# Editing an antibody Fv against a Brevibacterium DUF3024 protein

The starting design was an antibody Fv modelled against a DUF3024 domain-containing protein from Brevibacterium.

Target: MAIPERDIRRIEEWCLEHSPEELRQRTYVTCTVSRLLVTISLWNLCPGRSGEDHDWIEETFARLRYTASRGEWSIYRMNRNLRWRYYDLFMPSPDINAALRCIDRDETFAFWG

Starting design: VH: EVQLVQSGAEVKKPGASVKVSCKASGYNPRFHTAYWVRQAPGQGLEWIGEIYVYYGVTNFNEKFKSRATLTVDTSTSTAYLELSSLRSEDTAVYYCARRPTETYWGQGTLVTVSS VL: DIQMTQSPSSLSASVGDRVTITCKASQNIDSRLAWFQQKPGKAPKGLIYSADILQSGVPSRFSGSGSGTDFTLTISSLQPEDFATYYCQQYRSKPYTFGQGTKVEIK

Folding the sequences together gives this model.
Amino acid sequence: MAIPERDIRRIEEWCLEHSPEELRQRTYVTCTVSRLLVTISLWNLCPGRSGEDHDWIEETFARLRYTASRGEWSIYRMNRNLRWRYYDLFMPSPDINAALRCIDRDETFAFWG
Amino acid sequence: EVQLVQSGAEVKKPGASVKVSCKASGYNPRFHTAYWVRQAPGQGLEWIGEIYVYYGVTNFNEKFKSRATLTVDTSTSTAYLELSSLRSEDTAVYYCARRPTETYWGQGTLVTVSS
Amino acid sequence: DIQMTQSPSSLSASVGDRVTITCKASQNIDSRLAWFQQKPGKAPKGLIYSADILQSGVPSRFSGSGSGTDFTLTISSLQPEDFATYYCQQYRSKPYTFGQGTKVEIK
């Protein structure tokens, strides 16, 4: 069983909305689909420790999981020990837009820092 | 809850400047803007411009670019719109939002320009 | 600039009516279209974004459709609180632009 194609397209649109052209030389967001998981990363252009290098730094901060047997999305966040934890402030939902709004709003500062 | 609170009404003479503030709370501003729109009495909505709160990058409607300045004070989460060389046709309610698609906007700031 | 044209400019309707408002873009805006409701003396309130996605807390009687250049806002059964002016806005290309508005009045 697979993620609904409509949901994949919506996630890709959301990702593009968070990668505005005027910011792409400083930062952007990627969404990587692997089976039933969507991994979301924030990319920032940062000077290297010496100040001579400019490196794109990836910060993988959120994961969407599709549970095909129930047709529902759930959210996971990266904790301080670099482990995925279920985000229990979001009730699993068949509505991908509800999950994306939760990440957008980020009321607890769990995702964007 | 997300809240956007704007500064109070202003009365100005032609040729003066006005600075409207918009204080945000209850959301993470990283990819949000201070998005500015105005509405003249009895008229529709007109986009003025935006500033990305975290990054300081601005975009303007060309109509306002020579007279408008957008700034952000990140320590207070407050955005500012300054409009100079005011004319009577600048009389309007000025609104802020955190993005173009926002459900709830600031309450509006009436700016009246009269001689 | 992308021009947004709403139709009609105003309409009269009764409670319970199905109301349809259209918005046409002068260029392709994909699905980057939002709908707003505004009551006199109040700020605009977002209803729909990405052409067809309801904002949180917006009643299900509101729906949006369309892509490209032709878009529609539908209120399936008009309620007393729905008498207001409605605006569409494109956010595909800057400057972002609004339709001229559609006033929905009680018949």

All structures and binding effects reported here were computed, and none was measured. Numbering is sequential along each chain; binder residues carry VH or VL, and all others belong to the target.

VH supplied most of the interface. VH F31 sat in a largely hydrophobic patch formed by H18, L23, T27, V29, L42 and W112, while VH N28 lay against D106, F109 and W112. CDR-H2 covered the loop around E22 and L23. On the light-chain side, VL K94 formed a salt bridge with E22, and VL I53 rested on R10 and N97.

## CDR-H1, CDR-H2 and the light-chain edge

Modelling suggested that, upon VH H32S + VH Y55W + VL I53V, the binder gained affinity. VH W55 kept the tyrosine's contacts with L23, T27 and R26, and its larger ring also lay against R26. VH S32 gave up a marginal contact with D104, VL V53 kept N97 but lost R10, and VH P29 came to rest on F109. No single edit could be credited, and all three were carried forward as the working design.

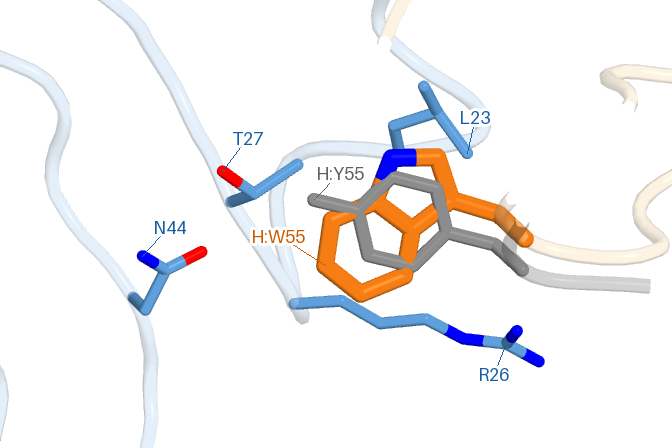
VH Y55W is shown with the old side chain in gray, the new one in orange, and target L23, R26, T27 and N44 in blue. Throughout, dashed lines are the polar contacts of just the one model drawn; only those that persist from model to model count as bonds in the text.

The binder was next altered by VH N28I + VH F31Y + VL Y49E, and its predicted grip was greatly loosened. No reliable pose emerged. Isoleucine lacked the amide with which VH N28 could hydrogen-bond to D106 and G113, and tyrosine brought a hydroxyl to the hydrophobic patch. The VL Y49 hydrogen bond to R101 was also put at risk. These possible causes could not be separated.

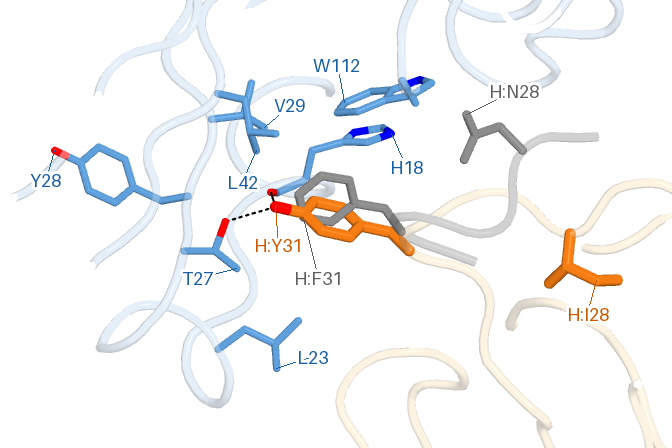
VH F31Y and VH N28I are shown with target H18, L23, T27, V29, L42 and W112.

VL S50K + VL D52Q + VL L54D left the modelled hold far looser than that of the working design, and the binder could not be placed with confidence. VL S50 and VL L54 had only grazed the target, whereas VL D52 had formed salt bridges with R6 and R10. Removing the charge that faced these arginines was a plausible cause.

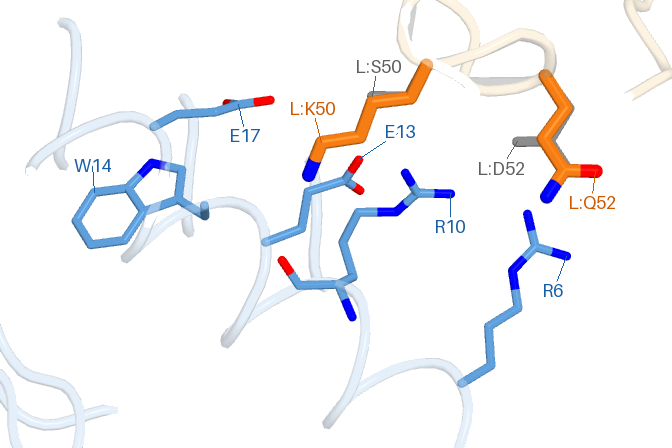
VL S50K and VL D52Q are laid onto the earlier design's pose, near target R6, R10, E13 and E17.

Carrying VH F31Y + VH Y52D, the Fv was predicted to be a much weaker binder, with no dependable pose. VH Y52 had covered P20, E22 and L23 and hydrogen-bonded to E22. Aspartate would remove that aromatic surface and set a negative charge beside E22, although VH F31Y may also have contributed.

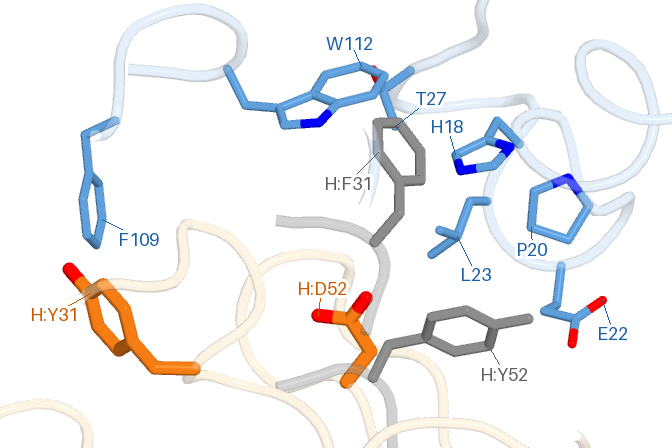
VH F31Y and VH Y52D are laid onto the earlier design's pose, near target H18, P20, E22, L23 and W112.

Modelling suggested that, upon VH N28G + VH R98Y + VL S50K, the binder roughly retained its affinity. VH G28 lost the asparagine's hydrogen bonds and packing, and VH Y98 made no lasting contact where arginine had brushed D104 and R105. VL K50 gained a salt bridge with E17, while VH P29 shifted from F109 to D104 and W112. Gains may have offset losses, and the edits were not kept. The tolerance of VL S50K here pointed to VL D52Q or VL L54D in the earlier CDR-L2 loss.

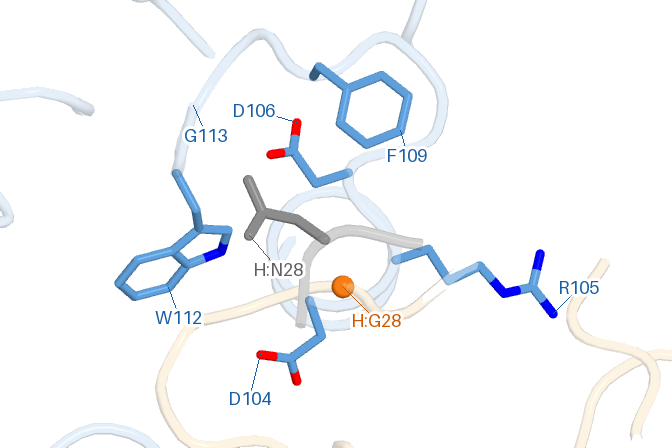
VH N28G is shown with target D104, R105, D106, F109, W112 and G113.

With VH G26S + VH R30W + VL R32K, the computed grip stayed about as it was. VH W30 spread over L42, N44 and W112, exchanging the arginine's hydrogen bond to N44 for one to the W112 backbone. However, VL K32 did not keep the salt bridge to E17, VH N28 lost its bonds to R105 and D106, and VH S26 made no steady contact. The added packing perhaps balanced these losses, and the working design was unchanged.

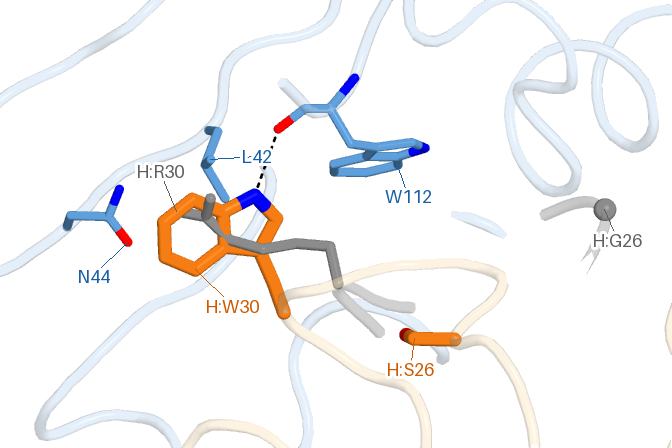
VH R30W and VH G26S are shown with target L42, N44 and W112.

VH N28F + VL R32Y + VL D52E left the predicted hold much looser and the pose uncertain. Phenylalanine put a bulky nonpolar ring in place of the hydrogen-bonding VH N28, and tyrosine removed the charge that paired VL R32 with E17. VL E52 kept the negative charge suited to R6 and R10, but on a longer side chain. Any of these could have mattered.

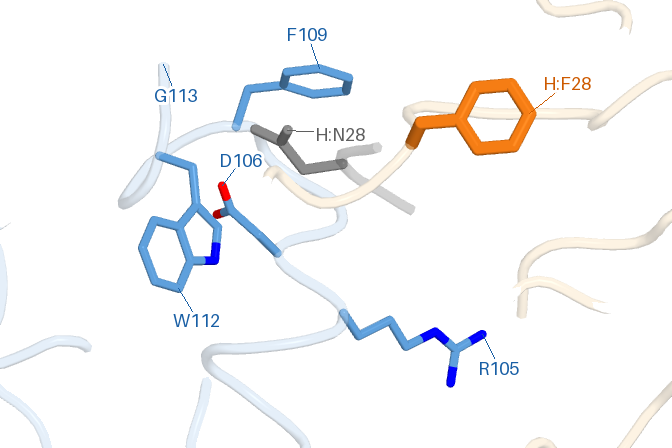
VH N28F is laid onto the earlier design's pose, near target R105, D106, F109 and W112.

Carrying VH Y27L + VH F31K, the Fv was expected to bind far more weakly, and it found no convincing pose. VH Y27 had only skimmed R105 and F109, but VH F31 had filled the hydrophobic patch. The cost of burying a charged lysine among L23, V29, L42 and W112 seemed the likelier explanation.

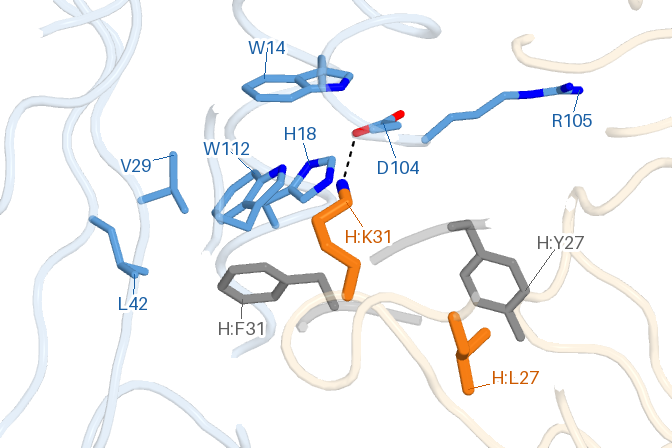
VH F31K and VH Y27L are shown with target H18, V29, L42, R105 and W112.

Modelling suggested that, upon VL R32A + VL S50T + VL S56D, the binder lost affinity. VL D56 turned a marginal contact with R101 into a salt bridge, and VL T50 remained as peripheral as the serine. Alanine removed the VL R32 bridge to E17, and VL D52 lost its bridge to R10. The new charge pair apparently did not make up for those lost.

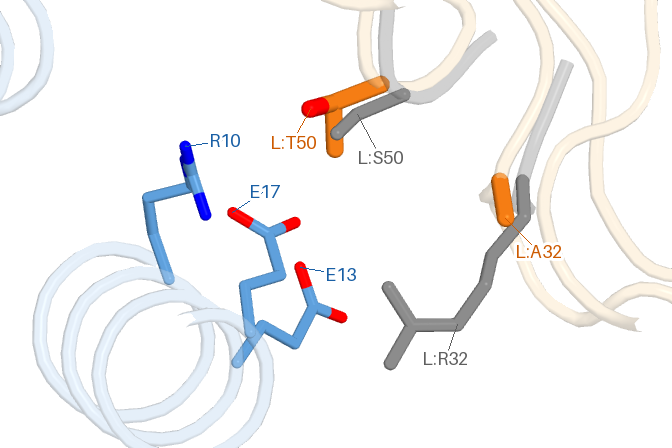
VL S50T and VL R32A are shown with target R10, E13 and E17.

The binder was then altered by VH T33S + VH W55Y, and its predicted grip was essentially unchanged. Neither side chain at VH position 33 engaged the target. VH Y55 kept L23 and T27 but let go of R26, while VH R98 gained a salt bridge with D104 and VH F31 lost L23. Either aromatic ring seemed adequate at VH position 55, and the edits were not adopted.

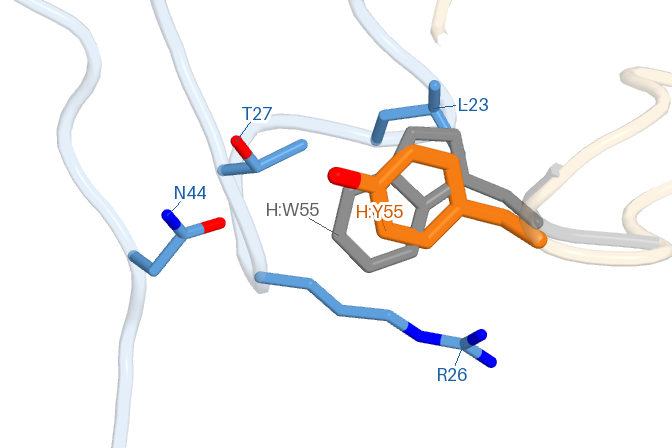
VH W55Y is shown with target L23, R26, T27 and N44.

VH G26N + VL R32I + VL V53L left the computed hold far looser than that of the working design. Without a trustworthy pose, the cause remained unclear. Isoleucine could not reproduce the VL R32 salt bridge to E17, and leucine changed the shape that VL V53 had presented to N97. Replacing VH G26, which had scarcely met the target, may have altered the CDR-H1 backbone.

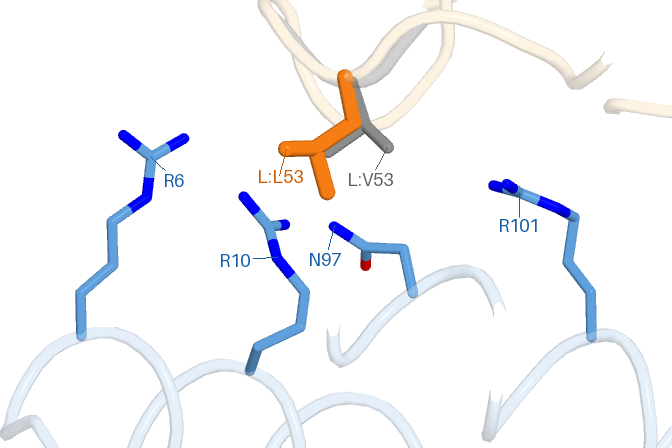
VL V53L is laid onto the earlier design's pose, near target R6, R10, N97 and R101.

Carrying VH N28D + VH R30Y + VL S56G, the Fv was predicted to be a far weaker binder, and its placement was unresolved. Aspartate at VH position 28 would lose a hydrogen-bond donor and might repel D106. The edits also replaced VH R30, which had bonded to N44 and leaned on W112, and VL S56, which had only brushed R101.

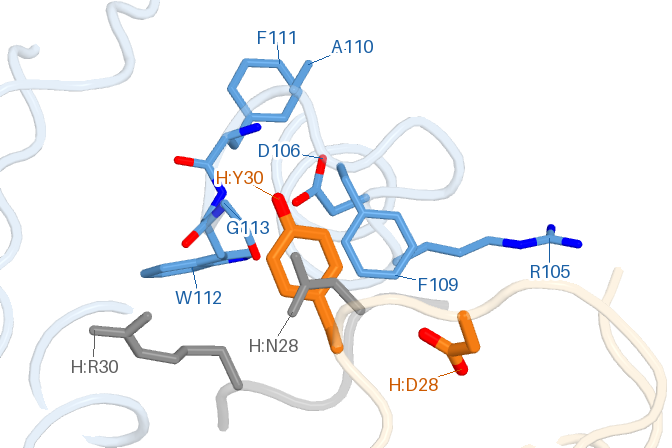
VH R30Y and VH N28D are laid onto the earlier design's pose, near target D106, F109, W112 and G113.

## CDR-H3 and the target helix around D104

Modelling suggested that, upon VH P29S + VH P100I, the binder gained affinity. VH P100 had made no steady contact, whereas isoleucine reached H18 and D104. VH S29 lay against D104 and W112, where proline had touched F109. Nearby, VH T101 gained a hydrogen bond to D104 and VH E102 settled against R101, although VH N28 lost some packing and VH W55 its backbone bond to R26. Replacing the rigid prolines may have let both loops fit the helix more closely. This became the working design.

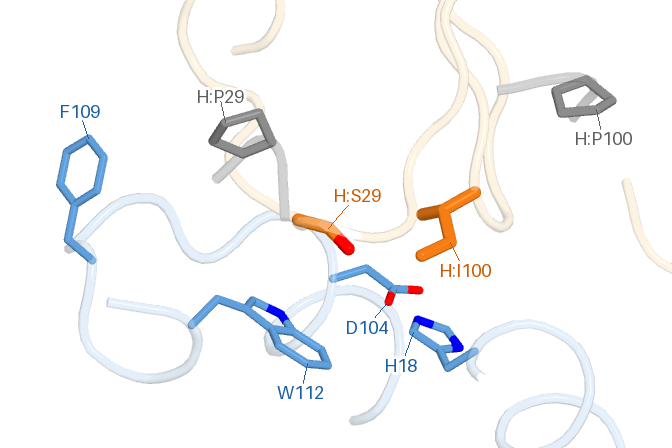
VH P29S and VH P100I are shown with target H18, D104, F109 and W112.

That binder was altered by VH Y52W + VH T101I + VH E102P, and its modelled grip was greatly loosened. VH W52 reproduced the tyrosine's contacts. In contrast, VH I101 traded the hydrogen bond to D104 for contact with E17, and VH P102 still touched R101 but lost the salt bridges to R101 and R105. VH I100 also came away from H18 and D104. The loss therefore probably arose in CDR-H3, where polar side chains had matched a charged helix.

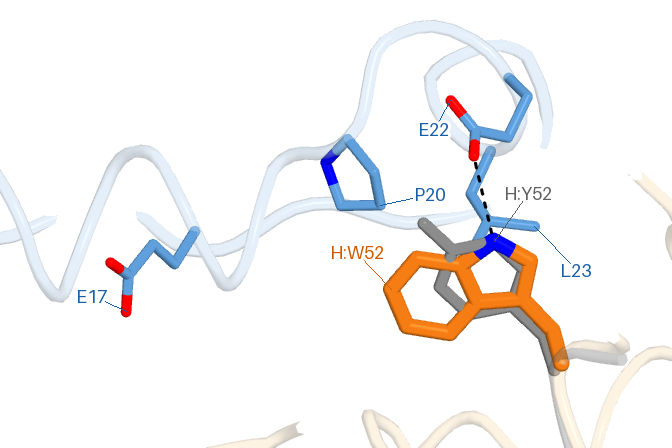
VH Y52W is shown with target E17, P20, E22 and L23.

## The hydrophobic patch and the CDR-L2 flank

VH F31Y + VL Y49Q + VL S56T left the predicted hold about as it was. VH Y31 retained only L42 and W112 from the phenylalanine's broad set of partners. VL Q49 lost the hydrogen bond to R101, but VL T56 supplied one, and VH N28 regained contact with D106 and G113. Tyrosine was thus tolerated at VH position 31 in this setting, possibly through compensation elsewhere. The edits were not carried forward.

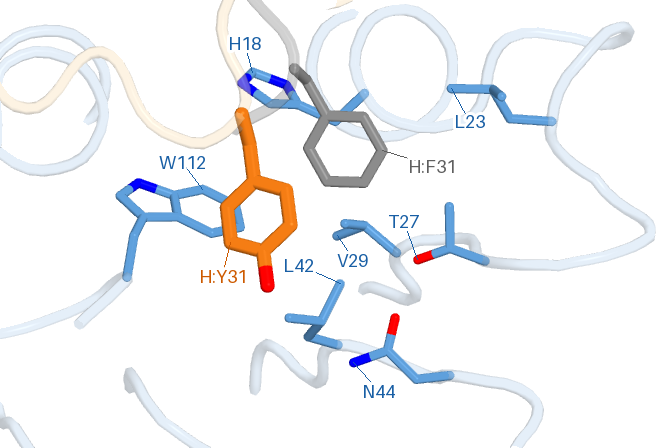
VH F31Y is shown with target H18, L23, T27, V29, L42 and W112.

Carrying VH N28I + VL S50E + VL V53Y, the Fv was expected to bind much more weakly than the working design. VL Y53 reached beyond N97 to R6 and R10, but VL E50 brought a negative charge close to E13 and E17, and VH I28 lost contact with F109. The VH Y52 hydrogen bond to E22 and the VL D52 bridge to R10 also disappeared. Repulsion and lost contacts probably outweighed the tyrosine's added reach.

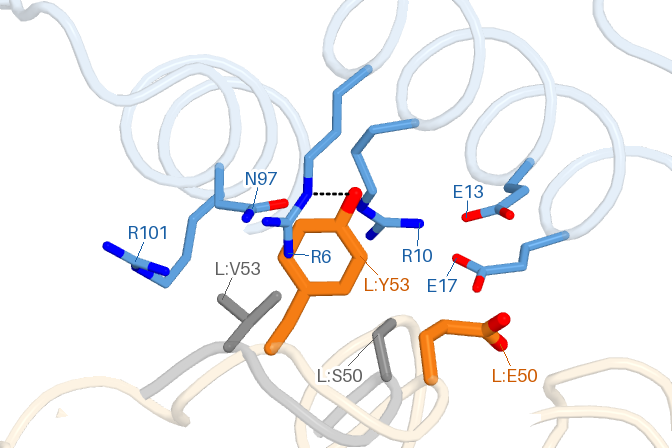
VL V53Y and VL S50E are shown with target R6, R10, E13, E17 and N97.

Modelling suggested that, upon VH W55Y + VH R99K + VL V53I, the binder gained affinity. VH Y55 gave up R26 but hydrogen-bonded to T27, and VL I53 recovered R10 alongside N97, while VL D52 lost its bridge to R10. Neither side chain at VH position 99 steadily touched the target, so any effect there was presumably indirect. New contacts from VH E1 to E107, VH Y27 to D104 and VH N28 to D106 suggested a small resettling of VH. No edit was isolated, and all three were kept.

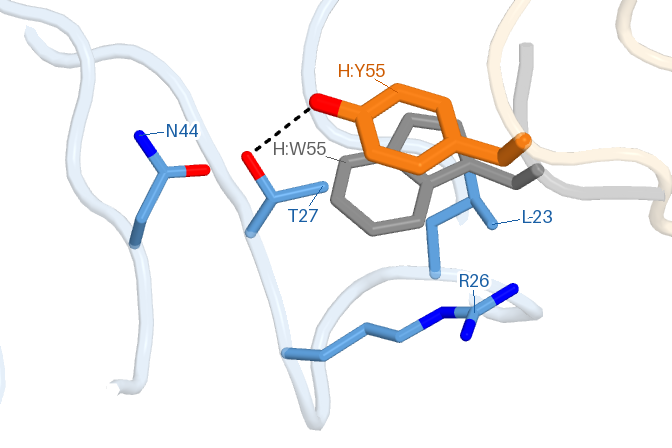
VH W55Y is shown beside target L23, R26, T27 and N44.

## The final interface and what the predictions favored

This last design was the best overall, with a confidently modelled interface and far better predicted binding than the start. It differed by VH P29S + VH H32S + VH R99K + VH P100I, because VH Y55 and VL I53 had both been restored.

Final design: VH: EVQLVQSGAEVKKPGASVKVSCKASGYNSRFSTAYWVRQAPGQGLEWIGEIYVYYGVTNFNEKFKSRATLTVDTSTSTAYLELSSLRSEDTAVYYCARKITETYWGQGTLVTVSS VL: DIQMTQSPSSLSASVGDRVTITCKASQNIDSRLAWFQQKPGKAPKGLIYSADILQSGVPSRFSGSGSGTDFTLTISSLQPEDFATYYCQQYRSKPYTFGQGTKVEIK

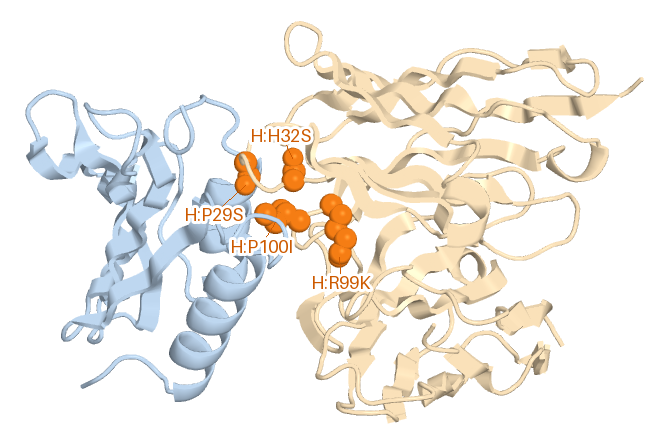
The whole final complex is shown with the target in pale blue, the binder in pale orange, and side chains that differ from the start as orange spheres.

Because edits always came in groups, preferences at single positions remained inferences. The predictions favored an aromatic ring in the hydrophobic patch, with VH F31 making the broadest contact, and aromatics at VH positions 52 and 55 over the surface from P20 to T27. Along the target helix they favored small VH S29, hydrophobic VH I100, VH T101 bonding to D104, and acidic VH E102 facing R101 and R105. VH position 28 suited asparagine and tolerated glycine. At the edges, the favored designs kept VL D52 near R6, an aliphatic side chain at VL position 53 against N97, and VL K94 paired with E22.

The predictions argued against lysine at VH position 31, bulky nonpolar residues at VH position 28, and nonpolar replacements for VH T101 and VH E102. They also disfavored designs that removed the positive charge at VL position 32, or that placed an acid beside the target's own: at VH position 28 near D106, VH position 52 near E22, or VL position 50 near E13 and E17.